The target was bacterial glycinamide ribonucleotide synthetase.

Target sequence: MKFKDNYCVGVVMASGGYPGRYEKGLPVEGLMKAQTEGRLVFHAGTETKDGKVVTSGGRVLTVCALADNLQDAIASAYEGVEKISFDNAHFRKDIAARASRRKFKLSRQV

Starting nanobody, numbered sequentially along the chain: QVQLVESGGGLVQPGGSLRLSCAASGITFTPLFMGWYRQAPGKQRELVARSRHDGRLKYADSVKGRFTISRDNDKSTVYLQMNSLKPEDTAVYYCNIRLVNLRSLEVSDSWGQGTQVTVSS

Here is the predicted structure of the unmutated complex.
Amino acid sequence: MKFKDNYCVGVVMASGGYPGRYEKGLPVEGLMKAQTEGRLVFHAGTETKDGKVVTSGGRVLTVCALADNLQDAIASAYEGVEKISFDNAHFRKDIAARASRRKFKLSRQV
Amino acid sequence: QVQLVESGGGLVQPGGSLRLSCAASGITFTPLFMGWYRQAPGKQRELVARSRHDGRLKYADSVKGRFTISRDNDKSTVYLQMNSLKPEDTAVYYCNIRLVNLRSLEVSDSWGQGTQVTVSS
């Protein structure tokens, strides 16, 4: 039985001007489109206002991608970032990559 | 240091064609994306065409079927064949390479100086 190797890569999207002064309350679009092809979006500085997701902090969200190799995970994460928009969005170039070399041993509730 | 040199821009009539070239040198890390962006006066820079490291391609909707991106890996050159040009394609076209350092996990962008494409009736 062989285990699957996985890499997990996260790219943080931040408010323009952070850690300095930045605007809040900016509408965030494209969250559903970004959460495809094994990507997840983790919210940090967002809130719901009048039924819409808006920015509420300097670090807004993280787009995470999984893939069998690191280069594919990084590429997928940035493809997810491209689907998300808010005014003056800034994404960090320092990638928070996590690699799992642990093979999954019989589907333990994946 | 990565250097990108664009060529092939110019003035062309509607319906005409141009082929842009981007010669890259000084690449020391793994290319993640290689492609073309454009910026018209008063507009934001937008993606035109991009090649992912695994060969997947992406085109802006406005250029699908008219523009083709290709690579010559032996010459470290990326091309943009632009056919059926329209006045709306008038812009400065920029070559972009996004590199990743797989050891440090840092990503960097390199941009060319830009080449003007003008489509006038």

All structures and binding changes described here are computational predictions, not experimental observations.

The first mutant carried Glu106→Ile in the nanobody's CDR3, where the glutamate only grazed the target's Lys93. It was a better predicted binder and became the parent. Ile106 rested against target Asp94, and binder Thr30 picked up a contact with target Gln71. An uncharged side chain probably sat more comfortably beside the aspartate than a second negative charge did.

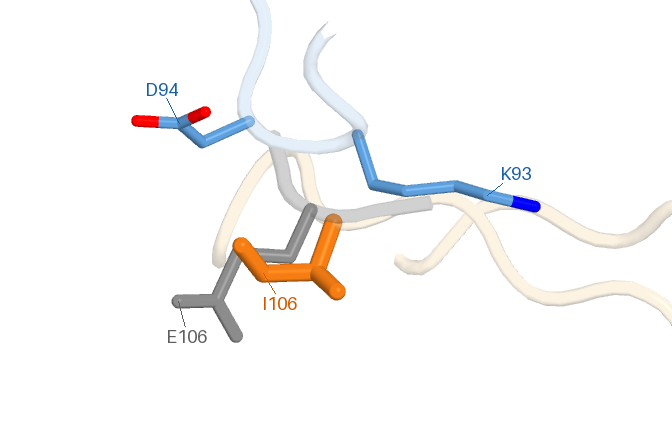
Glu106→Ile near Lys93 and Asp94, with the old side chain in gray, the new one in orange and the target's residues in blue. Throughout, dashed lines are the polar contacts of just the one model drawn; the text follows the consensus of the predictions, so the two can differ.

Phe33→Tyr added a hydroxyl to a CDR1 ring that lay against Ala75 and Glu79 on a target helix. Predicted affinity was far lower, and the mutant had no reliable docked position. The site may have been closely fitted to phenylalanine, leaving no good place for an extra polar atom.

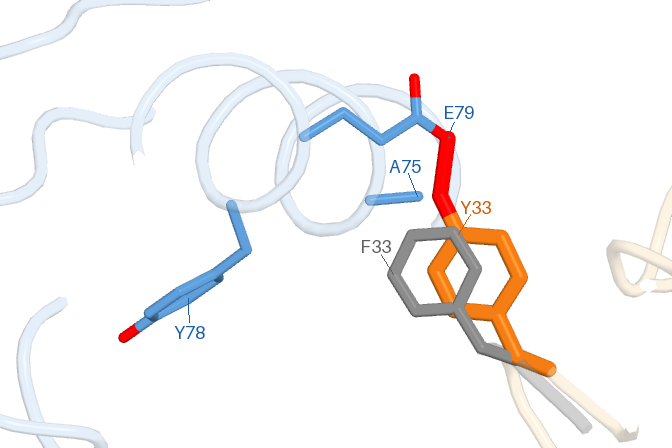
Phe33→Tyr with target Ala75, Tyr78 and Glu79.

Leu32→Trp and Phe33→Val changed neighbouring CDR1 residues, the leucine touching target Gln71 and Ile74, and the phenylalanine Ala75 and Glu79. The modelled interface deteriorated sharply, with no convincing binding mode left. Tryptophan could have crowded the helix, or valine could have left a gap where the ring had been.

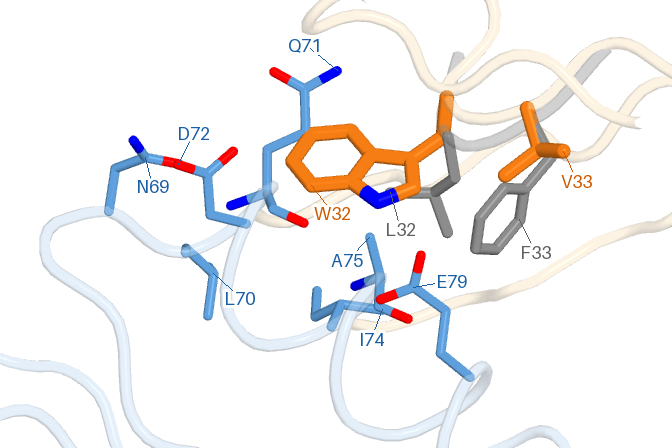
Leu32→Trp and Phe33→Val, overlaid on the parent's pose, along target residues including Gln71, Ile74, Ala75 and Glu79.

The next mutant paired Thr30→Gln with Val107→Glu. Thr30 leaned on target Gln71, while Val107 sat against Tyr78 and Ile95 and made a backbone-to-backbone hydrogen bond with Lys93. This was a much poorer predicted binder that could not be placed with confidence. Pushing a carboxylate into largely hydrophobic surroundings was a likely cost, though the glutamine may also have contributed.

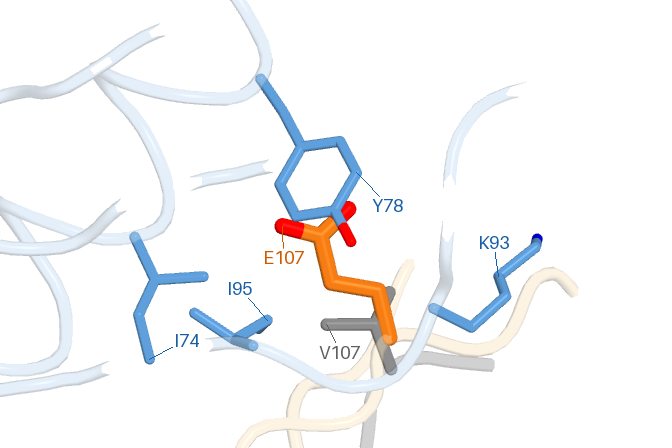
Val107→Glu, overlaid on the parent's pose, with target Ile74, Tyr78, Lys93 and Ile95.

Pro31→Tyr came with Arg98→Gly. The proline's backbone was hydrogen-bonded to target Gln71, and the CDR3 arginine lay near the like charge of target Lys93. Predicted affinity fell a long way, and the docking became uncertain. Any relief from charge repulsion may have been outweighed by the bulk of tyrosine or by a CDR3 made more flexible by glycine.

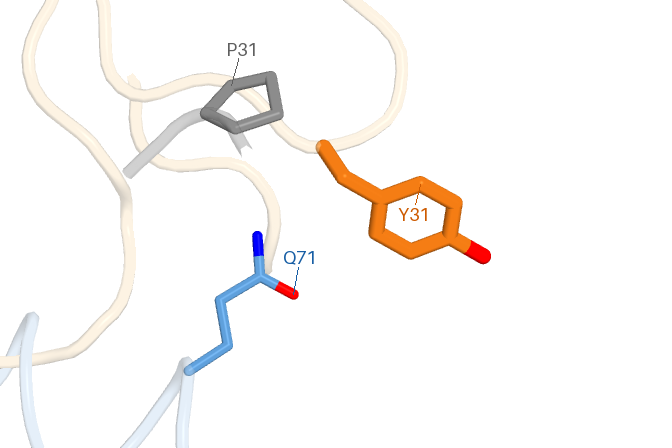
Pro31→Tyr, overlaid on the parent's pose, beside target Gln71.

Thr30→Asn and Ile106→Thr replaced the residues touching target Gln71 and Asp94, respectively. The modelled interface improved, and both mutations were carried forward. Asn30 only brushed Gln71, and Thr106 only skimmed Lys93, Asp94 and Ile95. Binder Val107 gained packing against Lys93 and binder Arg98 no longer sat near that lysine, but Pro31's hydrogen bond and a salt bridge from binder Asp109 to Lys93 were lost. These mixed changes did not clearly explain the gain.

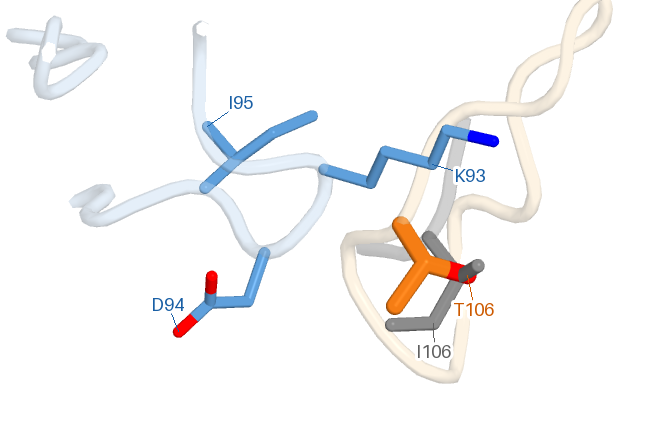
Ile106→Thr with target Lys93, Asp94 and Ile95.

Pro31→Val, Val107→Met and Asp109→Glu were then made together. In this parent, Pro31 had no persistent contact, Val107 lay against target Tyr78 and Lys93, and Asp109 grazed Phe91. Predicted affinity was higher, making this the new parent. Met107 kept valine's contacts, including the backbone bond to Lys93, and also reached Phe91. Val31 restored the backbone hydrogen bond to Gln71, Glu109 lightly touched Lys93, and binder Asn30 and Leu105 settled against Gln71 and Leu70. The longer, flexible methionine plausibly suited the aromatic patch, but its share of the gain was not isolated.

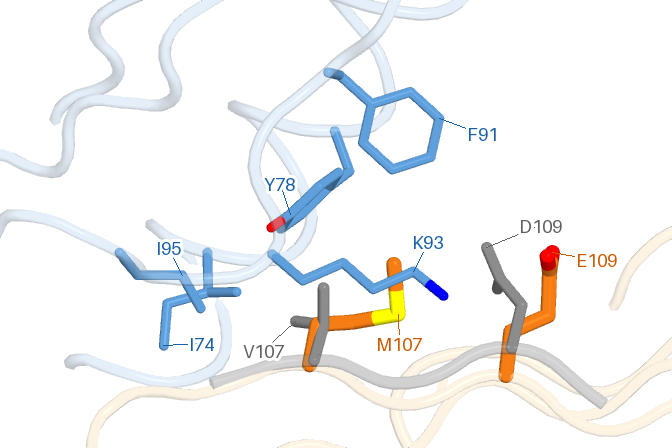
Val107→Met and Asp109→Glu with target Ile74, Tyr78, Phe91, Lys93 and Ile95.

Another mutant combined His53→Asn with Val100→Ile. The CDR2 histidine rested on target Gln71 and Asp72 and hydrogen-bonded to the latter, while the CDR3 valine touched Ile74. It was a far poorer predicted binder, with no dependable placement. Asparagine may have been unable to reproduce the ring's packing and hydrogen bond, or isoleucine may have been too large.

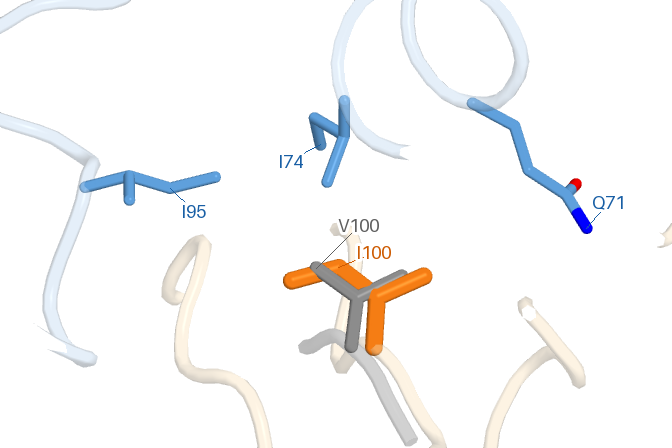
Val100→Ile with target Gln71, Ile74 and Ile95.

Leu32→Lys and Phe33→Trp altered the side chains covering target Ile74, Ala75 and Glu79. The modelled interface deteriorated badly, and no well-defined complex emerged. A charge against isoleucine and alanine would be costly to bury, and tryptophan may have overfilled the phenylalanine's site.

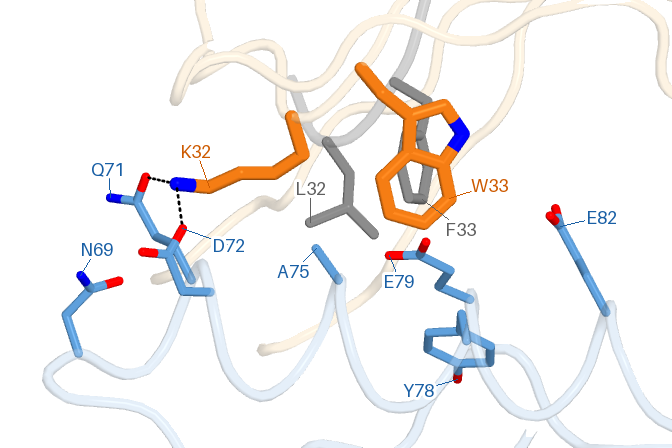
Leu32→Lys and Phe33→Trp beside target residues including Gln71, Ala75, Tyr78 and Glu79.

Arg56→Gly removed a CDR2 side chain that just reached target Glu37, and the accompanying Leu102→Phe enlarged a CDR3 residue lying on Leu70. Predicted affinity was much lower. Gly56 made no lasting contact. Phe102 spread across Leu70, Gln71 and Ile74, while binder Asn30 lost its hold on Gln71 and Leu105 its hold on Leu70. The ring may have gained its contacts by displacing its neighbours, although losing the arginine could also have mattered.

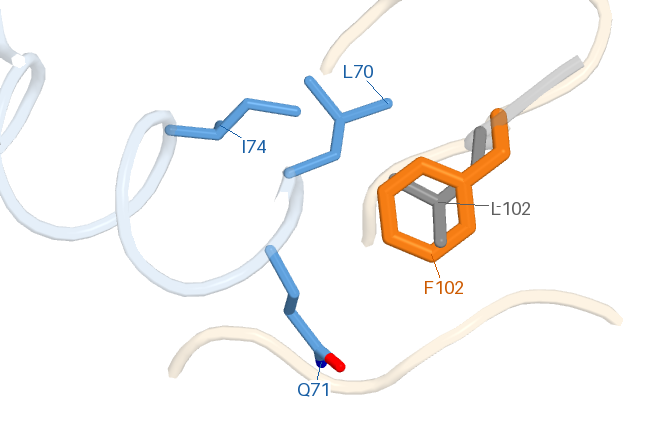
Leu102→Phe with target Leu70, Gln71 and Ile74.

Leu105→Met was tried with Thr106→Asp. Leu105 nestled among target Leu70, Ile95 and Ala97, with a backbone-to-backbone hydrogen bond to Ile95, and Thr106 skimmed Lys93 through Ile95. The result was a poorer predicted binder that docked differently. Met105 now met the target's Gly10 and Arg98 and made a backbone hydrogen bond to its Ser100, which Asp106 also grazed. Losing leucine's fit, or placing an acid near Asp94, may have undermined the original arrangement.

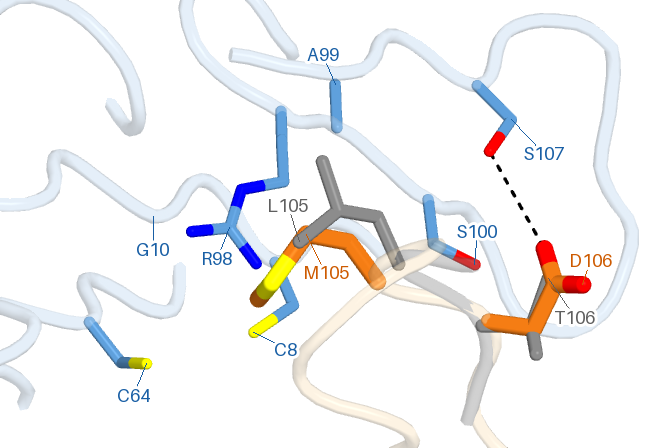
Leu105→Met and Thr106→Asp, with the parent overlaid on the new pose, near target residues including Gly10, Arg98 and Ser100.

Val100→Ile appeared again, this time with Leu105→Ile. The valine touched target Ile74, and the leucine Leu70, Ile95 and Ala97. Predicted affinity dropped steeply. Both isoleucines kept the same partners, and the backbone bond to Ile95 survived, so the contacts did not explain the loss. Even conservative swaps can change how closely a surface fits.

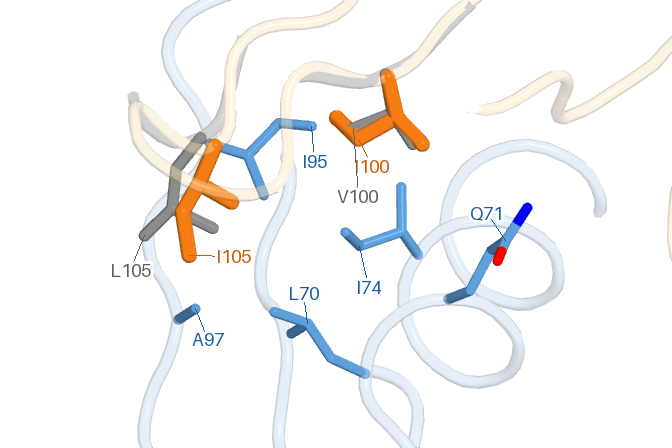
Leu105→Ile and Val100→Ile with target Leu70, Gln71, Ile74, Ile95 and Ala97.

Phe29→Asp changed a CDR1 residue with no regular target contact, while Thr106→Ile changed one that lightly touched target Lys93, Asp94 and Ile95. The mutant was a better predicted binder and took over as the parent. Asp29 also stayed clear of the target, and Ile106 once more rested on Asp94. That firmer contact may have helped, though an indirect effect of Asp29 on CDR1 could not be excluded.

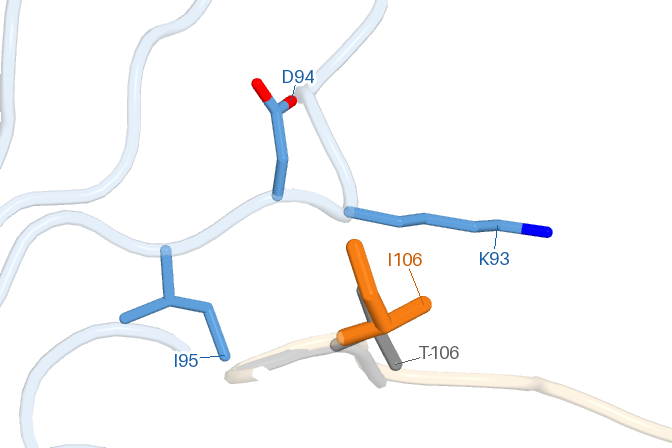
Thr106→Ile with target Lys93, Asp94 and Ile95.

Ile106→Glu, made alone, put the starting residue back in place of the isoleucine lying on target Asp94. The modelled interface deteriorated. Glu106 only brushed Asp94 and Ile95, and binder Leu105 lost its backbone bond to Ile95. Met107 traded Phe91 for Ile95, and binder Arg50 lost a salt bridge to Glu79. New contacts from binder Leu32 to Gln71 and Arg56 to Glu37 did not compensate. As in the first mutant, isoleucine came out ahead of glutamate, consistent with an acid being unwelcome beside Asp94.

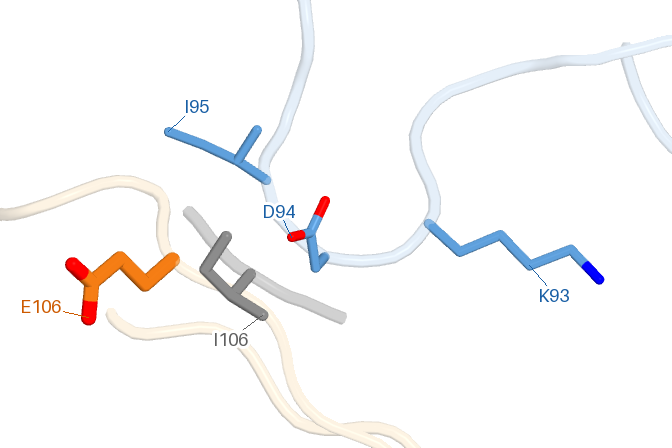
Ile106→Glu with target Lys93, Asp94 and Ile95.

Asp54→Ser, Leu102→Val and Glu109→Asp each shortened a side chain. Asp54 in CDR2 sat near the like-charged target Asp72, Leu102 lay on Leu70 and Gln71, and Glu109 grazed Lys93. Predicted affinity was far lower, with no trustworthy docked structure. Removing a repulsion should help in principle, but valine may have fallen short of Leu70, or Asp54 may have been supporting its own loop.

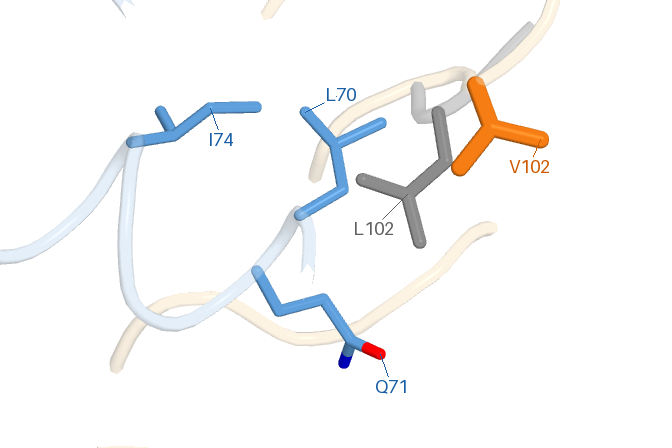
Leu102→Val with target Leu70, Gln71 and Ile74.

Phe33→Leu was combined with Arg98→Lys. The phenylalanine covered target Ala75 and Glu79, and the arginine now lay against Phe91. This mutant was a much poorer predicted binder. Leu33 made only glancing contact with Glu82, and Lys98 had no consistent partner, so both positions had given up their packing.

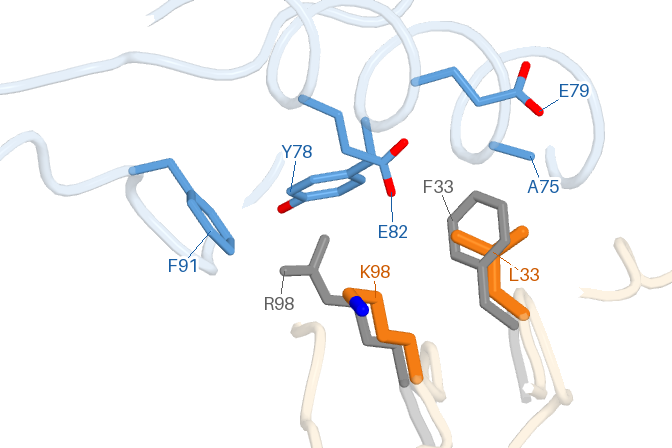
Phe33→Leu and Arg98→Lys with target Ala75, Tyr78, Glu79, Glu82 and Phe91.

Phe33→Leu was then made by itself, again replacing the ring on target Ala75 and Glu79. The modelled interface deteriorated severely. Leu33 once more just reached Glu82. Binder Arg52 lost its salt bridge to Asp72, though it gained packing on Glu79 and Arg56 paired with Glu37. This mutation alone was therefore enough for a large predicted loss, suggesting that the site needed phenylalanine's flat shape as well as its hydrophobicity.

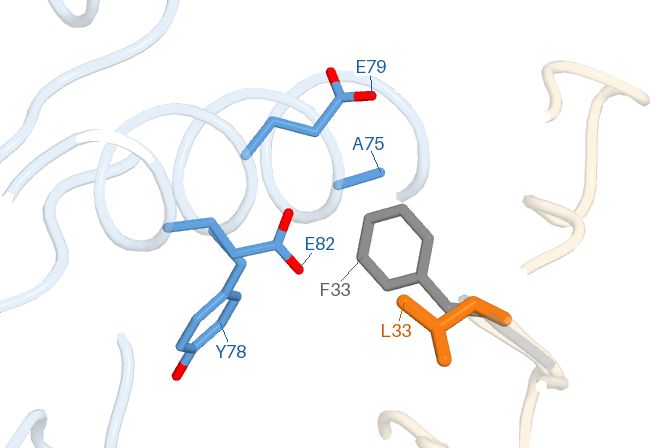
Phe33→Leu with target Ala75, Tyr78, Glu79 and Glu82.

The best design overall carried Phe29→Asp, Thr30→Asn, Pro31→Val, Glu106→Ile, Val107→Met and Asp109→Glu. It was a far better predicted binder than the starting nanobody, with a confidently modelled interface.

Final sequence: QVQLVESGGGLVQPGGSLRLSCAASGITDNVLFMGWYRQAPGKQRELVARSRHDGRLKYADSVKGRFTISRDNDKSTVYLQMNSLKPEDTAVYYCNIRLVNLRSLIMSESWGQGTQVTVSS

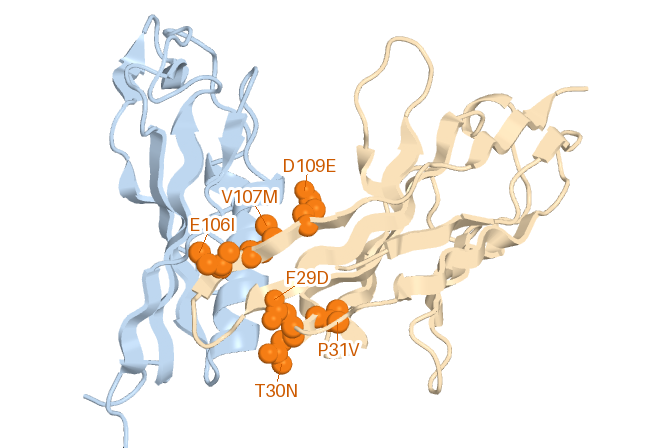
The final complex, with the target in pale blue, the nanobody in pale orange and the side chains that differ from the start as orange spheres.

Against this target, the predictions favored a close hydrophobic fit along the helix running from Leu70 to Lys83, backed by complementary charges. Binder Phe33 on Ala75 and Glu79 was the clearest requirement, since tyrosine and leucine each caused a large predicted loss on their own. Binder Leu32, Val100, Leu102 and Leu105 covered the surface formed by Leu70, Ile74, Ala75, Ile95 and Ala97, and were best left alone, although they were only ever changed alongside other residues. In CDR2, the favored design kept Arg50 and Arg52 facing the acidic Asp72, Glu79 and Glu82, with Lys58 also pairing with Glu82 and His53 hydrogen-bonding to Asp72.

At the target's loop, the predictions favored backbone hydrogen bonds from binder positions 105 and 107 to Ile95 and Lys93, an uncharged residue such as isoleucine at 106, and a hydrophobic one such as methionine at 107, reaching Tyr78 and Phe91. They argued against acids at 106 and, less directly, at 107, and against resizing the side chains already fitted to the helix.